# Changing a nanobody against a Desulfurococcus amylolyticus protein

The binder covered a surface of short strands and loops, rich in hydrophobic residues and prolines, on a putative DNA-binding protein from Desulfurococcus amylolyticus. All structures and binding effects here were inferred by computation rather than observed.

Target sequence: MNGFKGHGCRKGWRGGRPPVPRRVEFFYGNIVFIPSTLYFQHSVFNGIVLFHDELEAFRLAYLEGLNVREASARMNVSEATYWRILDSARRKIAEALAYTKPIIILPREPPRETPPDIEGDEKKS

Starting nanobody: QVQLQESGGGLVQAGGSLRLSCAVSGISVSTLINYWYRQAPGKQRELVAIIFGQTIIFYADSAKGRFTISRDNTKNTVYLQMDNLKPEDTAVYYCNAYRSKRYYWGQGTQVTVSS

This is the structural model for those sequences.
Amino acid sequence: MNGFKGHGCRKGWRGGRPPVPRRVEFFYGNIVFIPSTLYFQHSVFNGIVLFHDELEAFRLAYLEGLNVREASARMNVSEATYWRILDSARRKIAEALAYTKPIIILPREPPRETPPDIEGDEKKS
Amino acid sequence: QVQLQESGGGLVQAGGSLRLSCAVSGISVSTLINYWYRQAPGKQRELVAIIFGQTIIFYADSAKGRFTISRDNTKNTVYLQMDNLKPEDTAVYYCNAYRSKRYYWGQGTQVTVSS
Repeated sequence: MNGFKGHGCRKGWRGGRPPVPRRVEFFYGNIVFIPSTLYFQHSVFNGIVLFHDELEAFRLAYLEGLNVREASARMNVSEATYWRILDSARRKIAEALAYTKPIIILPREPPRETPPDIEGDEKKS
Repeated sequence: QVQLQESGGGLVQAGGSLRLSCAVSGISVSTLINYWYRQAPGKQRELVAIIFGQTIIFYADSAKGRFTISRDNTKNTVYLQMDNLKPEDTAVYYCNAYRSKRYYWGQGTQVTVSS
């Protein structure tokens, strides 16, 4: 199980090992949650950006009920990294709800090309 | 086919202004969530602004108070008005749209702000 770290990753590249991407199992897309009272106003809002990895960490903790060890393994990150991602997600969600701010859900680094249909390239919408 | 094409970039002195345009073809901008991103050399692409509907607009902290995103449905075009430009605003600016699990990117327009 712990083949991702340290000794198990010997690539021979002297400039350092490339970063291992965080695994996000759900395709969340790009979504905007807007409090209804703000939708009709002619105002500029500085909302909260919640990245896909932050939402994934939040989902694993509170919907799947995984502990830090289980969730970090699912996301292919260290336990310390998972905790920081989850802490960031919790703070952002709390701020958005308590202070009536829009939540904008985005990938941390959006793909350069359109990904294939997540449902296996079938005609499903 | 959906295509996005940015224009309006160039070289400008600090304190100056530029207006970027993103012409959209193949789909109505009124059906999209429209974004501006930018990427400075050696940095990750970062969000600048979002427009959703005519009145829901979001700005990144770096853009707030200086940049204005807008949309013209009759010209099917998204704009980014950039005022009080700073050298740190130097980047390639990309328009982006998302609809129905698909991302659409323009090819980018270079903005260079000299001191």

Numbering is sequential along each chain, with no antibody scheme, and residues are the binder's unless marked as the target's. Initially, the CDR2 loop lay against target Ile34, Phe45, Val49 and Ile104, while CDR1 and CDR3 met at target Asn30. Each round was compared with the baseline, the best design so far.

## Round 1

When Phe58Gln/Tyr103Phe was introduced, predicted binding became much looser. Phe58 had rested on target Val49 and Ile104, and Tyr103 had hydrogen-bonded to target Asn30. The changes made a hydrophobic contact polar and removed a hydroxyl, but no reliable pose emerged to show the consequences.

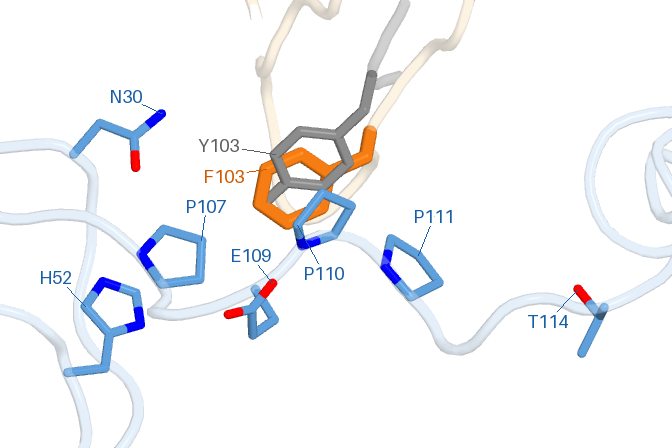
Tyr103Phe, with the old side chain gray, the new one orange, and target residues including Asn30, Pro107 and Pro111 blue. The close-ups each come from a single predicted structure, whose polar contacts are dashed; the discussion ignores those that don't recur across predictions.

## Round 2

Owing to Phe58Ile/Lys101Ala/Tyr103Leu, the modelled complex weakened. Lys101 and Tyr103 had both touched target Phe27. All three replacements were smaller, so lost packing was plausible, although the variant could not be placed with confidence.

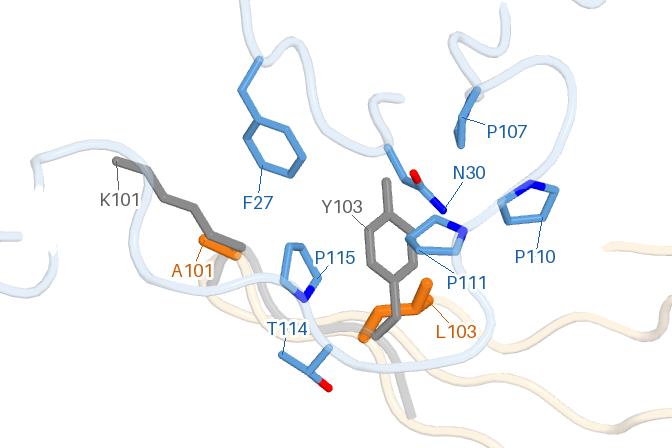
Tyr103Leu/Lys101Ala laid onto the earlier pose, near target Phe27 and Asn30.

## Round 3

Ile33Val/Tyr35Glu/Tyr103Glu was predicted to be strongly unfavorable for binding. Ile33 had only grazed the target, whereas both tyrosines had hydrogen-bonded to target Asn30. The new pose was uncertain, but two carboxylates may have been costly to bury beside uncharged residues.

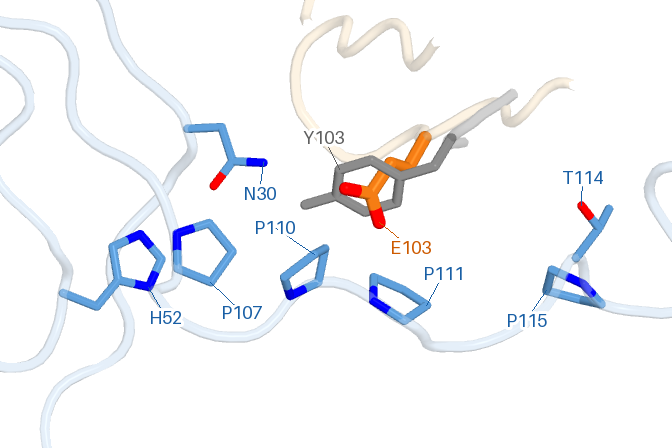
Tyr103Glu beside target Asn30, Pro107 and Pro111.

## Round 4

Note re Ile56Lys/Ile57Pro/Tyr98Leu: it greatly weakened predicted affinity. Ile56 had packed against target Ile34 and Phe45, Ile57 had paired backbones with target Phe45, and Tyr98 had covered target Phe27, Gly29 and Asn30. Lysine brought charge to a nonpolar patch, and proline lacks a backbone NH for pairing. Without a dependable pose, both explanations remained conjecture.

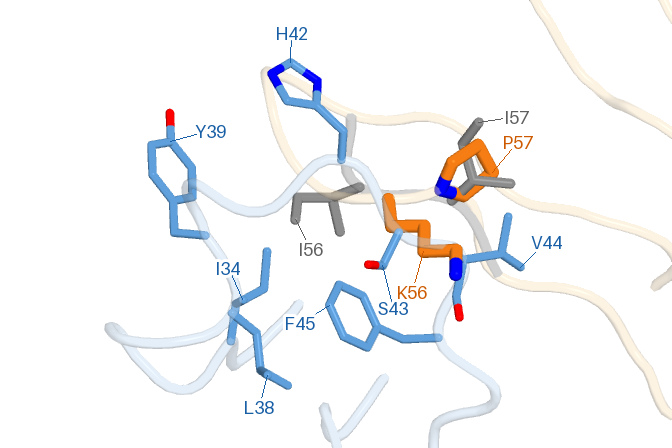
Ile56Lys/Ile57Pro laid onto the earlier pose, near target Ile34 and Phe45.

## Round 5

Introducing Ile50Gln/Tyr103Gly gave looser computed binding. A polar amide replaced the hydrocarbon against target Ile104, and glycine removed the ring lying on target Pro107 and Pro111. Either could have mattered, and the new arrangement was unresolved.

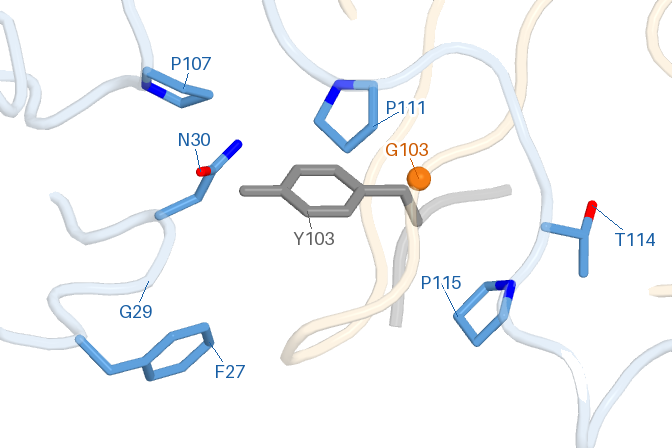
Tyr103Gly beside target Phe27, Asn30 and Pro111.

## Round 6

Owing to Ile56Met/Phe58Gln/Tyr103Gln, the predicted complex weakened sharply. No trustworthy pose was found. Methionine kept position 56 nonpolar, but two aromatic rings became amides, probably poorer partners for the target's hydrophobic surface.

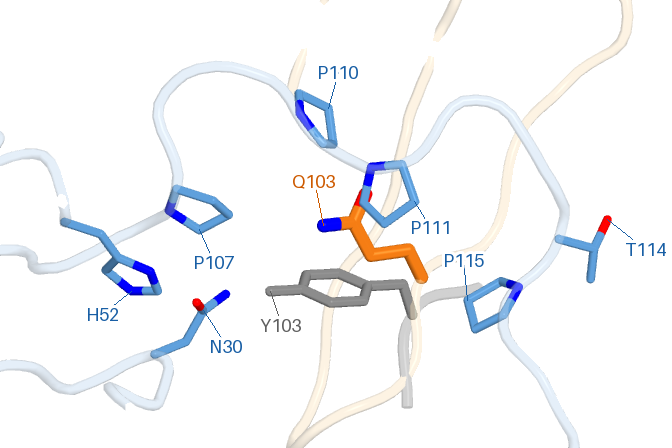
Tyr103Gln beside target Asn30, Pro110 and Pro111.

## Round 7

Ile56Asn/Phe58Gln was highly unfavorable for modelled binding. The original pair had covered target Ile34, Phe45, Val49 and Ile104. Placement was again uncertain, but a large loss with Tyr103 intact suggested that this patch needed nonpolar partners.

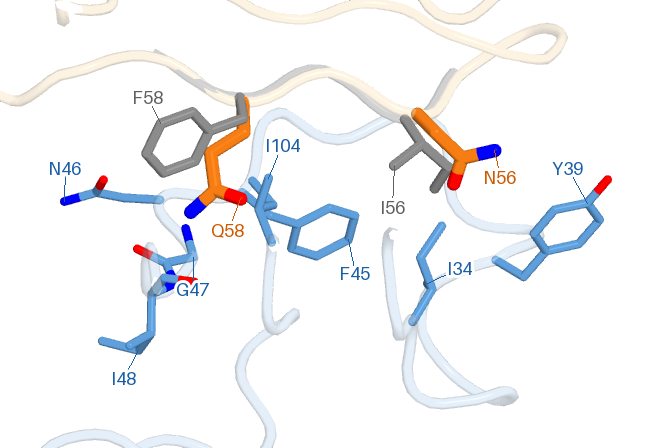
Ile56Asn/Phe58Gln laid onto the earlier pose, near target Ile34, Phe45 and Ile104.

## Round 8

Note re Ile33Met/Thr55Leu/Tyr103Leu: it left predicted affinity about level. Met33 packed more fully against target Asn30 and Val32, and position 55 traded target His42 for Tyr39 and Phe45. Leu103 retained little of the tyrosine's contact, and Ile57 lost its backbone bond. Gains may have offset losses, and the starting design remained the baseline.

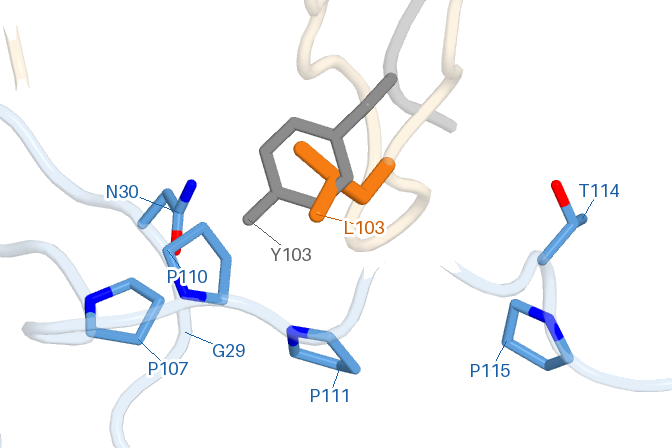
Tyr103Leu beside target Asn30, Pro107 and Pro111.

## Round 9

With Tyr98Glu/Tyr103Ile introduced, computed binding held roughly steady. Glu98 only brushed target Asn30, Ile103 kept just target Pro111, and Tyr35 lost its hydrogen bond. The binder shifted, bringing Leu47 onto target Val49 and Phe58 onto target Ile48, perhaps in compensation. Neither replaced tyrosine appeared indispensable, but the changes were not kept.

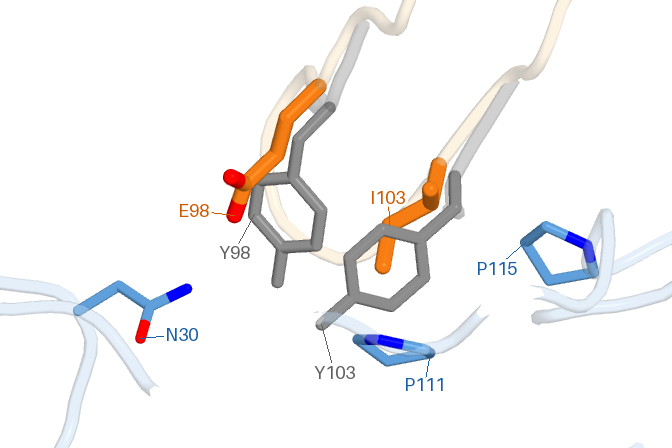
Tyr103Ile/Tyr98Glu near target Asn30 and Pro111, with the old binder laid onto the new pose.

## Round 10

Owing to Gln54Arg/Phe58Trp, the modelled complex strengthened, and this became the baseline. Position 54 made no lasting contact before or after. Trp58 stayed on target Val49 but left target Ile104, which Ile56 picked up. Ile50 also reached target Leu106, and Thr55 target Ser43. The larger ring may have improved neighboring packing, though it was not tested alone.

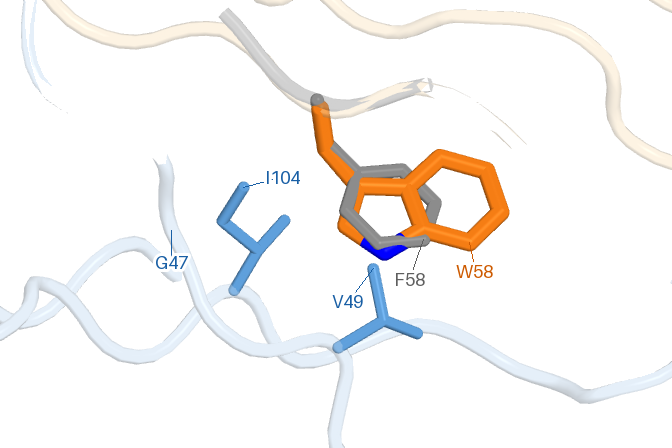
Phe58Trp near target Val49 and Ile104, with the old binder laid onto the new pose.

## Round 11

Phe52Glu/Tyr98Arg was unfavorable for predicted binding. Phe52 had covered target Val32 and Ile34, whereas glutamate scarcely reached the former. Arg98 hydrogen-bonded to target Asn30, but Tyr103 lost its own bond there. Replacing a ring with a charge on a hydrophobic patch probably contributed.

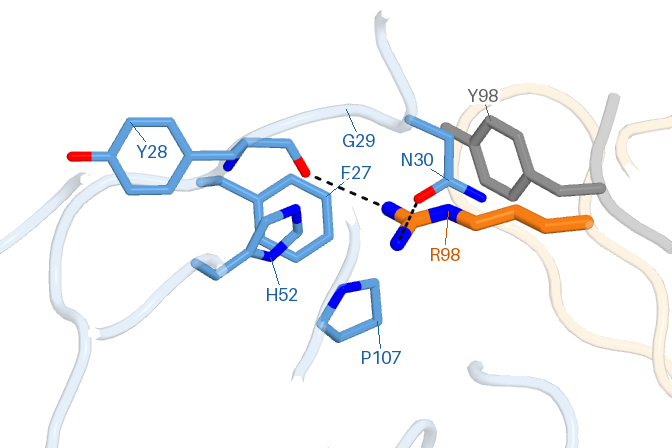
Tyr98Arg beside target Phe27, Gly29 and Asn30.

## Round 12

Note re Ile33Tyr/Trp58Met: it weakened computed affinity. Tyr33 lost the isoleucine's hold on target Asn30 and Val32, perhaps through excess bulk. Met58 lay on target Pro102 and Ile104 instead of Val49. A new salt bridge from Arg102 to target Glu119 apparently did not compensate.

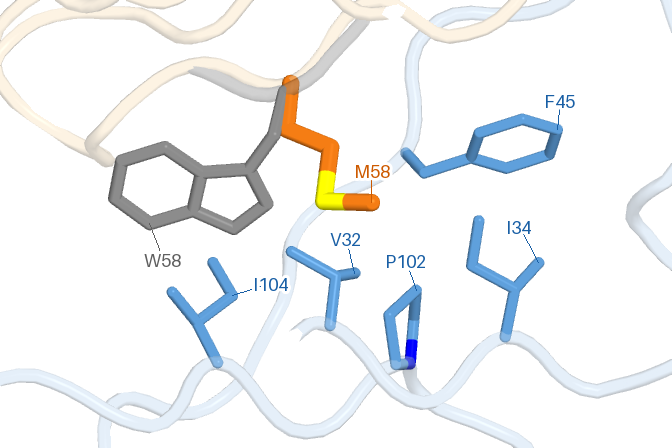
Trp58Met near target Pro102 and Ile104, with the old binder laid onto the new pose.

## Round 13

When Ile33Gln/Ile56Val/Ile57Leu was introduced, predicted binding tightened, and all three changes were carried forward. Gln33 preserved the packing at target Asn30 and Val32, while its amide added a hydrogen bond to the former's backbone.

The CDR2 residues exchanged roles. Val56 took over target Val44 and the backbone bond to target Phe45 from position 57. Leu57 kept the bond to target Gly47 and covered target Val32, Ile34, Pro102 and Ile104, largely Ile56's former site. Leucine may have fitted this patch better, but no change was isolated.

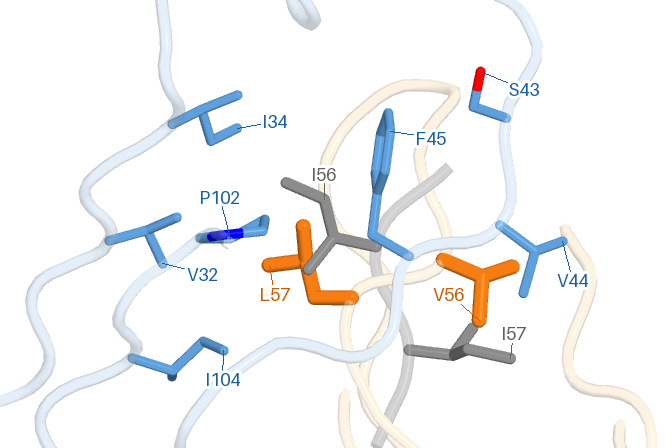
Ile57Leu/Ile56Val beside target Val32, Val44, Phe45 and Ile104.

## Round 14

Owing to Phe52Leu/Leu57Ser/Tyr59Pro, the computed complex weakened. Small, polar Ser57 abandoned the leucine's hydrophobic patch, a likely cost. Position 52 moved from target Ile34 to Val32, position 59 lost a faint touch on target Val44, and Trp58 came off target Val49.

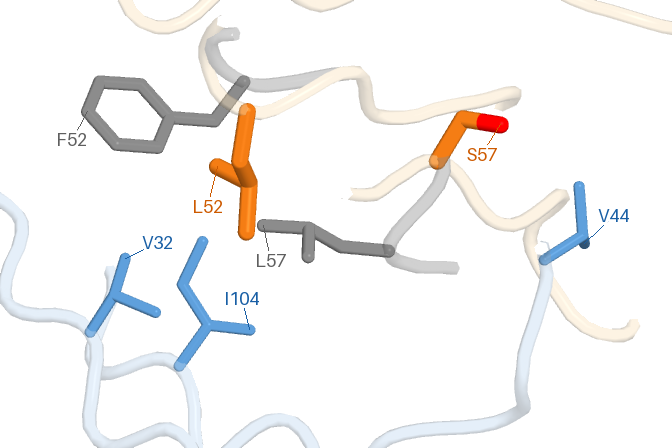
Leu57Ser/Phe52Leu near target Val32, Val44 and Ile104, with the old binder laid onto the new pose.

## Round 15

Leu57Ile/Trp58Leu was predicted to be unfavorable for binding. In a shifted pose, Ile57 paired with the backbone of target Phe45 instead of Gly47, and Leu58 left target Val49 for Phe45, Pro102 and Ile104. Phe52 also lost target Ile34. Both replacements were nonpolar, suggesting that shape mattered as well as hydrophobicity.

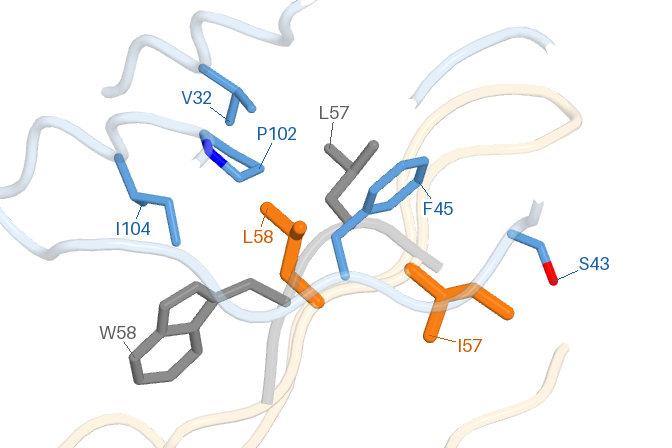
Leu57Ile/Trp58Leu near target Phe45 and Ile104, with the old binder laid onto the new pose.

## Round 16

Note re Thr55Gly/Leu57Phe/Tyr98Pro: it sharply reduced modelled affinity. The binder moved, and Phe57 sat on target Val44, perhaps too large for the leucine's site. Gly55 only skimmed target Phe45, where threonine had packed, and Pro98 kept target Asn30 but lost Gly29.

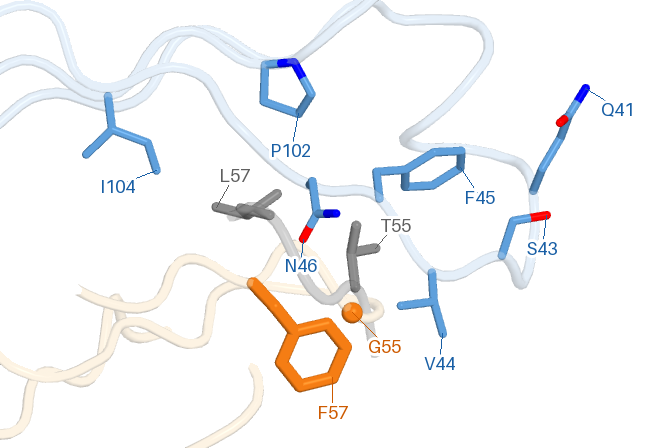
Leu57Phe/Thr55Gly beside target Ser43, Val44 and Phe45.

## Round 17

Introducing Gly53Leu/Thr55Ser gave tighter predicted binding and a new baseline. Leu53 supplied a nonpolar side chain against target Tyr39, where glycine had made no stable contact. Ser55 stayed on target Phe45 and hydrogen-bonded to the backbone of target Gln41. Val56 added a backbone bond to target Ser43, and Phe52 regained target Val32. Together these seemingly outweighed Leu57's loss of target Ile34.

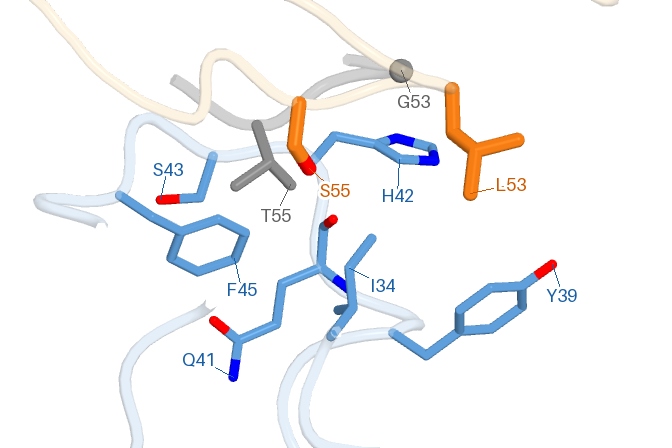
Thr55Ser/Gly53Leu beside target Tyr39, Gln41 and Phe45.

## Round 18

Owing to Leu57Glu/Tyr104Arg, the modelled complex weakened greatly. Binder position 104 had no persistent contact in either form. The pose shifted, and Glu57 lay on target Val44, away from target Val32, Pro102 and Ile104. It still made backbone bonds, so the likelier problem was a charge unsuited to that hydrophobic site.

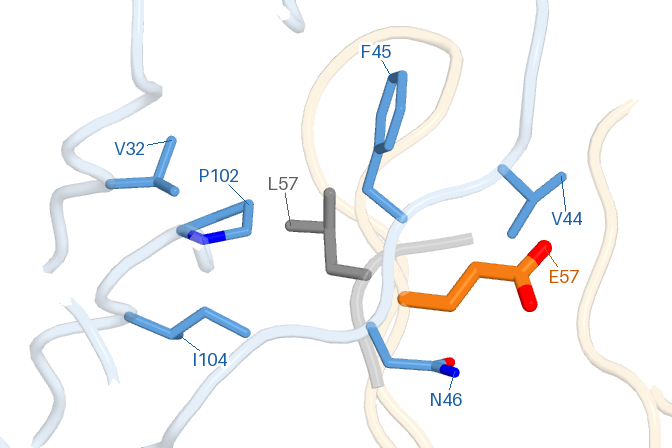
Leu57Glu beside target Val32, Val44 and Ile104.

## Round 19

Tyr35Trp/Arg54Tyr was strongly unfavorable for computed binding. Trp35 retained target Leu106 but lost the hydrogen bond to target Asn30, while Tyr54 left target His42 for Ile34 and Tyr39. The binder shifted, costing Gln33 its hydrogen bond and Phe52 its contact with target Ile34. Either new ring could have displaced its neighbors.

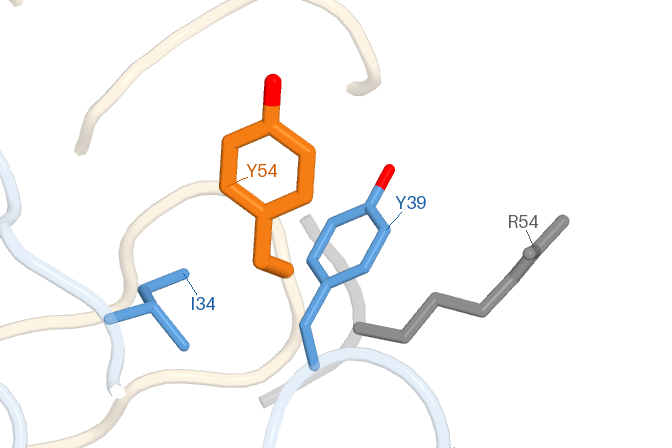
Arg54Tyr near target Ile34 and Tyr39, with the old binder laid onto the new pose.

## The final design

The best design came from round 17 and was predicted to bind far better than the start. It carried Ile33Gln/Gly53Leu/Gln54Arg/Thr55Ser/Ile56Val/Ile57Leu/Phe58Trp, and its interface was modelled with confidence.

Final sequence: QVQLQESGGGLVQAGGSLRLSCAVSGISVSTLQNYWYRQAPGKQRELVAIIFLRSVLWYADSAKGRFTISRDNTKNTVYLQMDNLKPEDTAVYYCNAYRSKRYYWGQGTQVTVSS

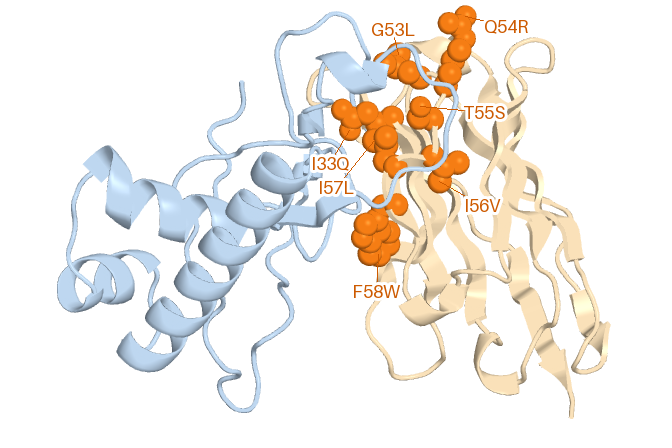
The final complex, with the target pale blue, the binder pale orange and the changed side chains as orange spheres.

## What this target wants

The predictions favored a CDR2 that paired its backbone with target Ser43, Phe45 and Gly47 while covering the nearby hydrophobic surface. That meant leucine at 57 against target Val32, Pro102 and Ile104, tryptophan at 58 on target Val49, and phenylalanine at 52. Nonpolar residues at 53 and 56 and a small hydroxyl-bearing residue at 55 completed the fit.

Around target Asn30, the favored design used hydrogen bonds from Gln33, Tyr35 and Tyr103, although positions 98 and 103 tolerated some replacement. The predictions disfavored variants with polar or charged residues at 50, 52 or 56–58, a nonaromatic residue at 58, proline or phenylalanine at 57, or larger rings at 33 or 35. Because changes always came in groups, each single-position preference remained an inference.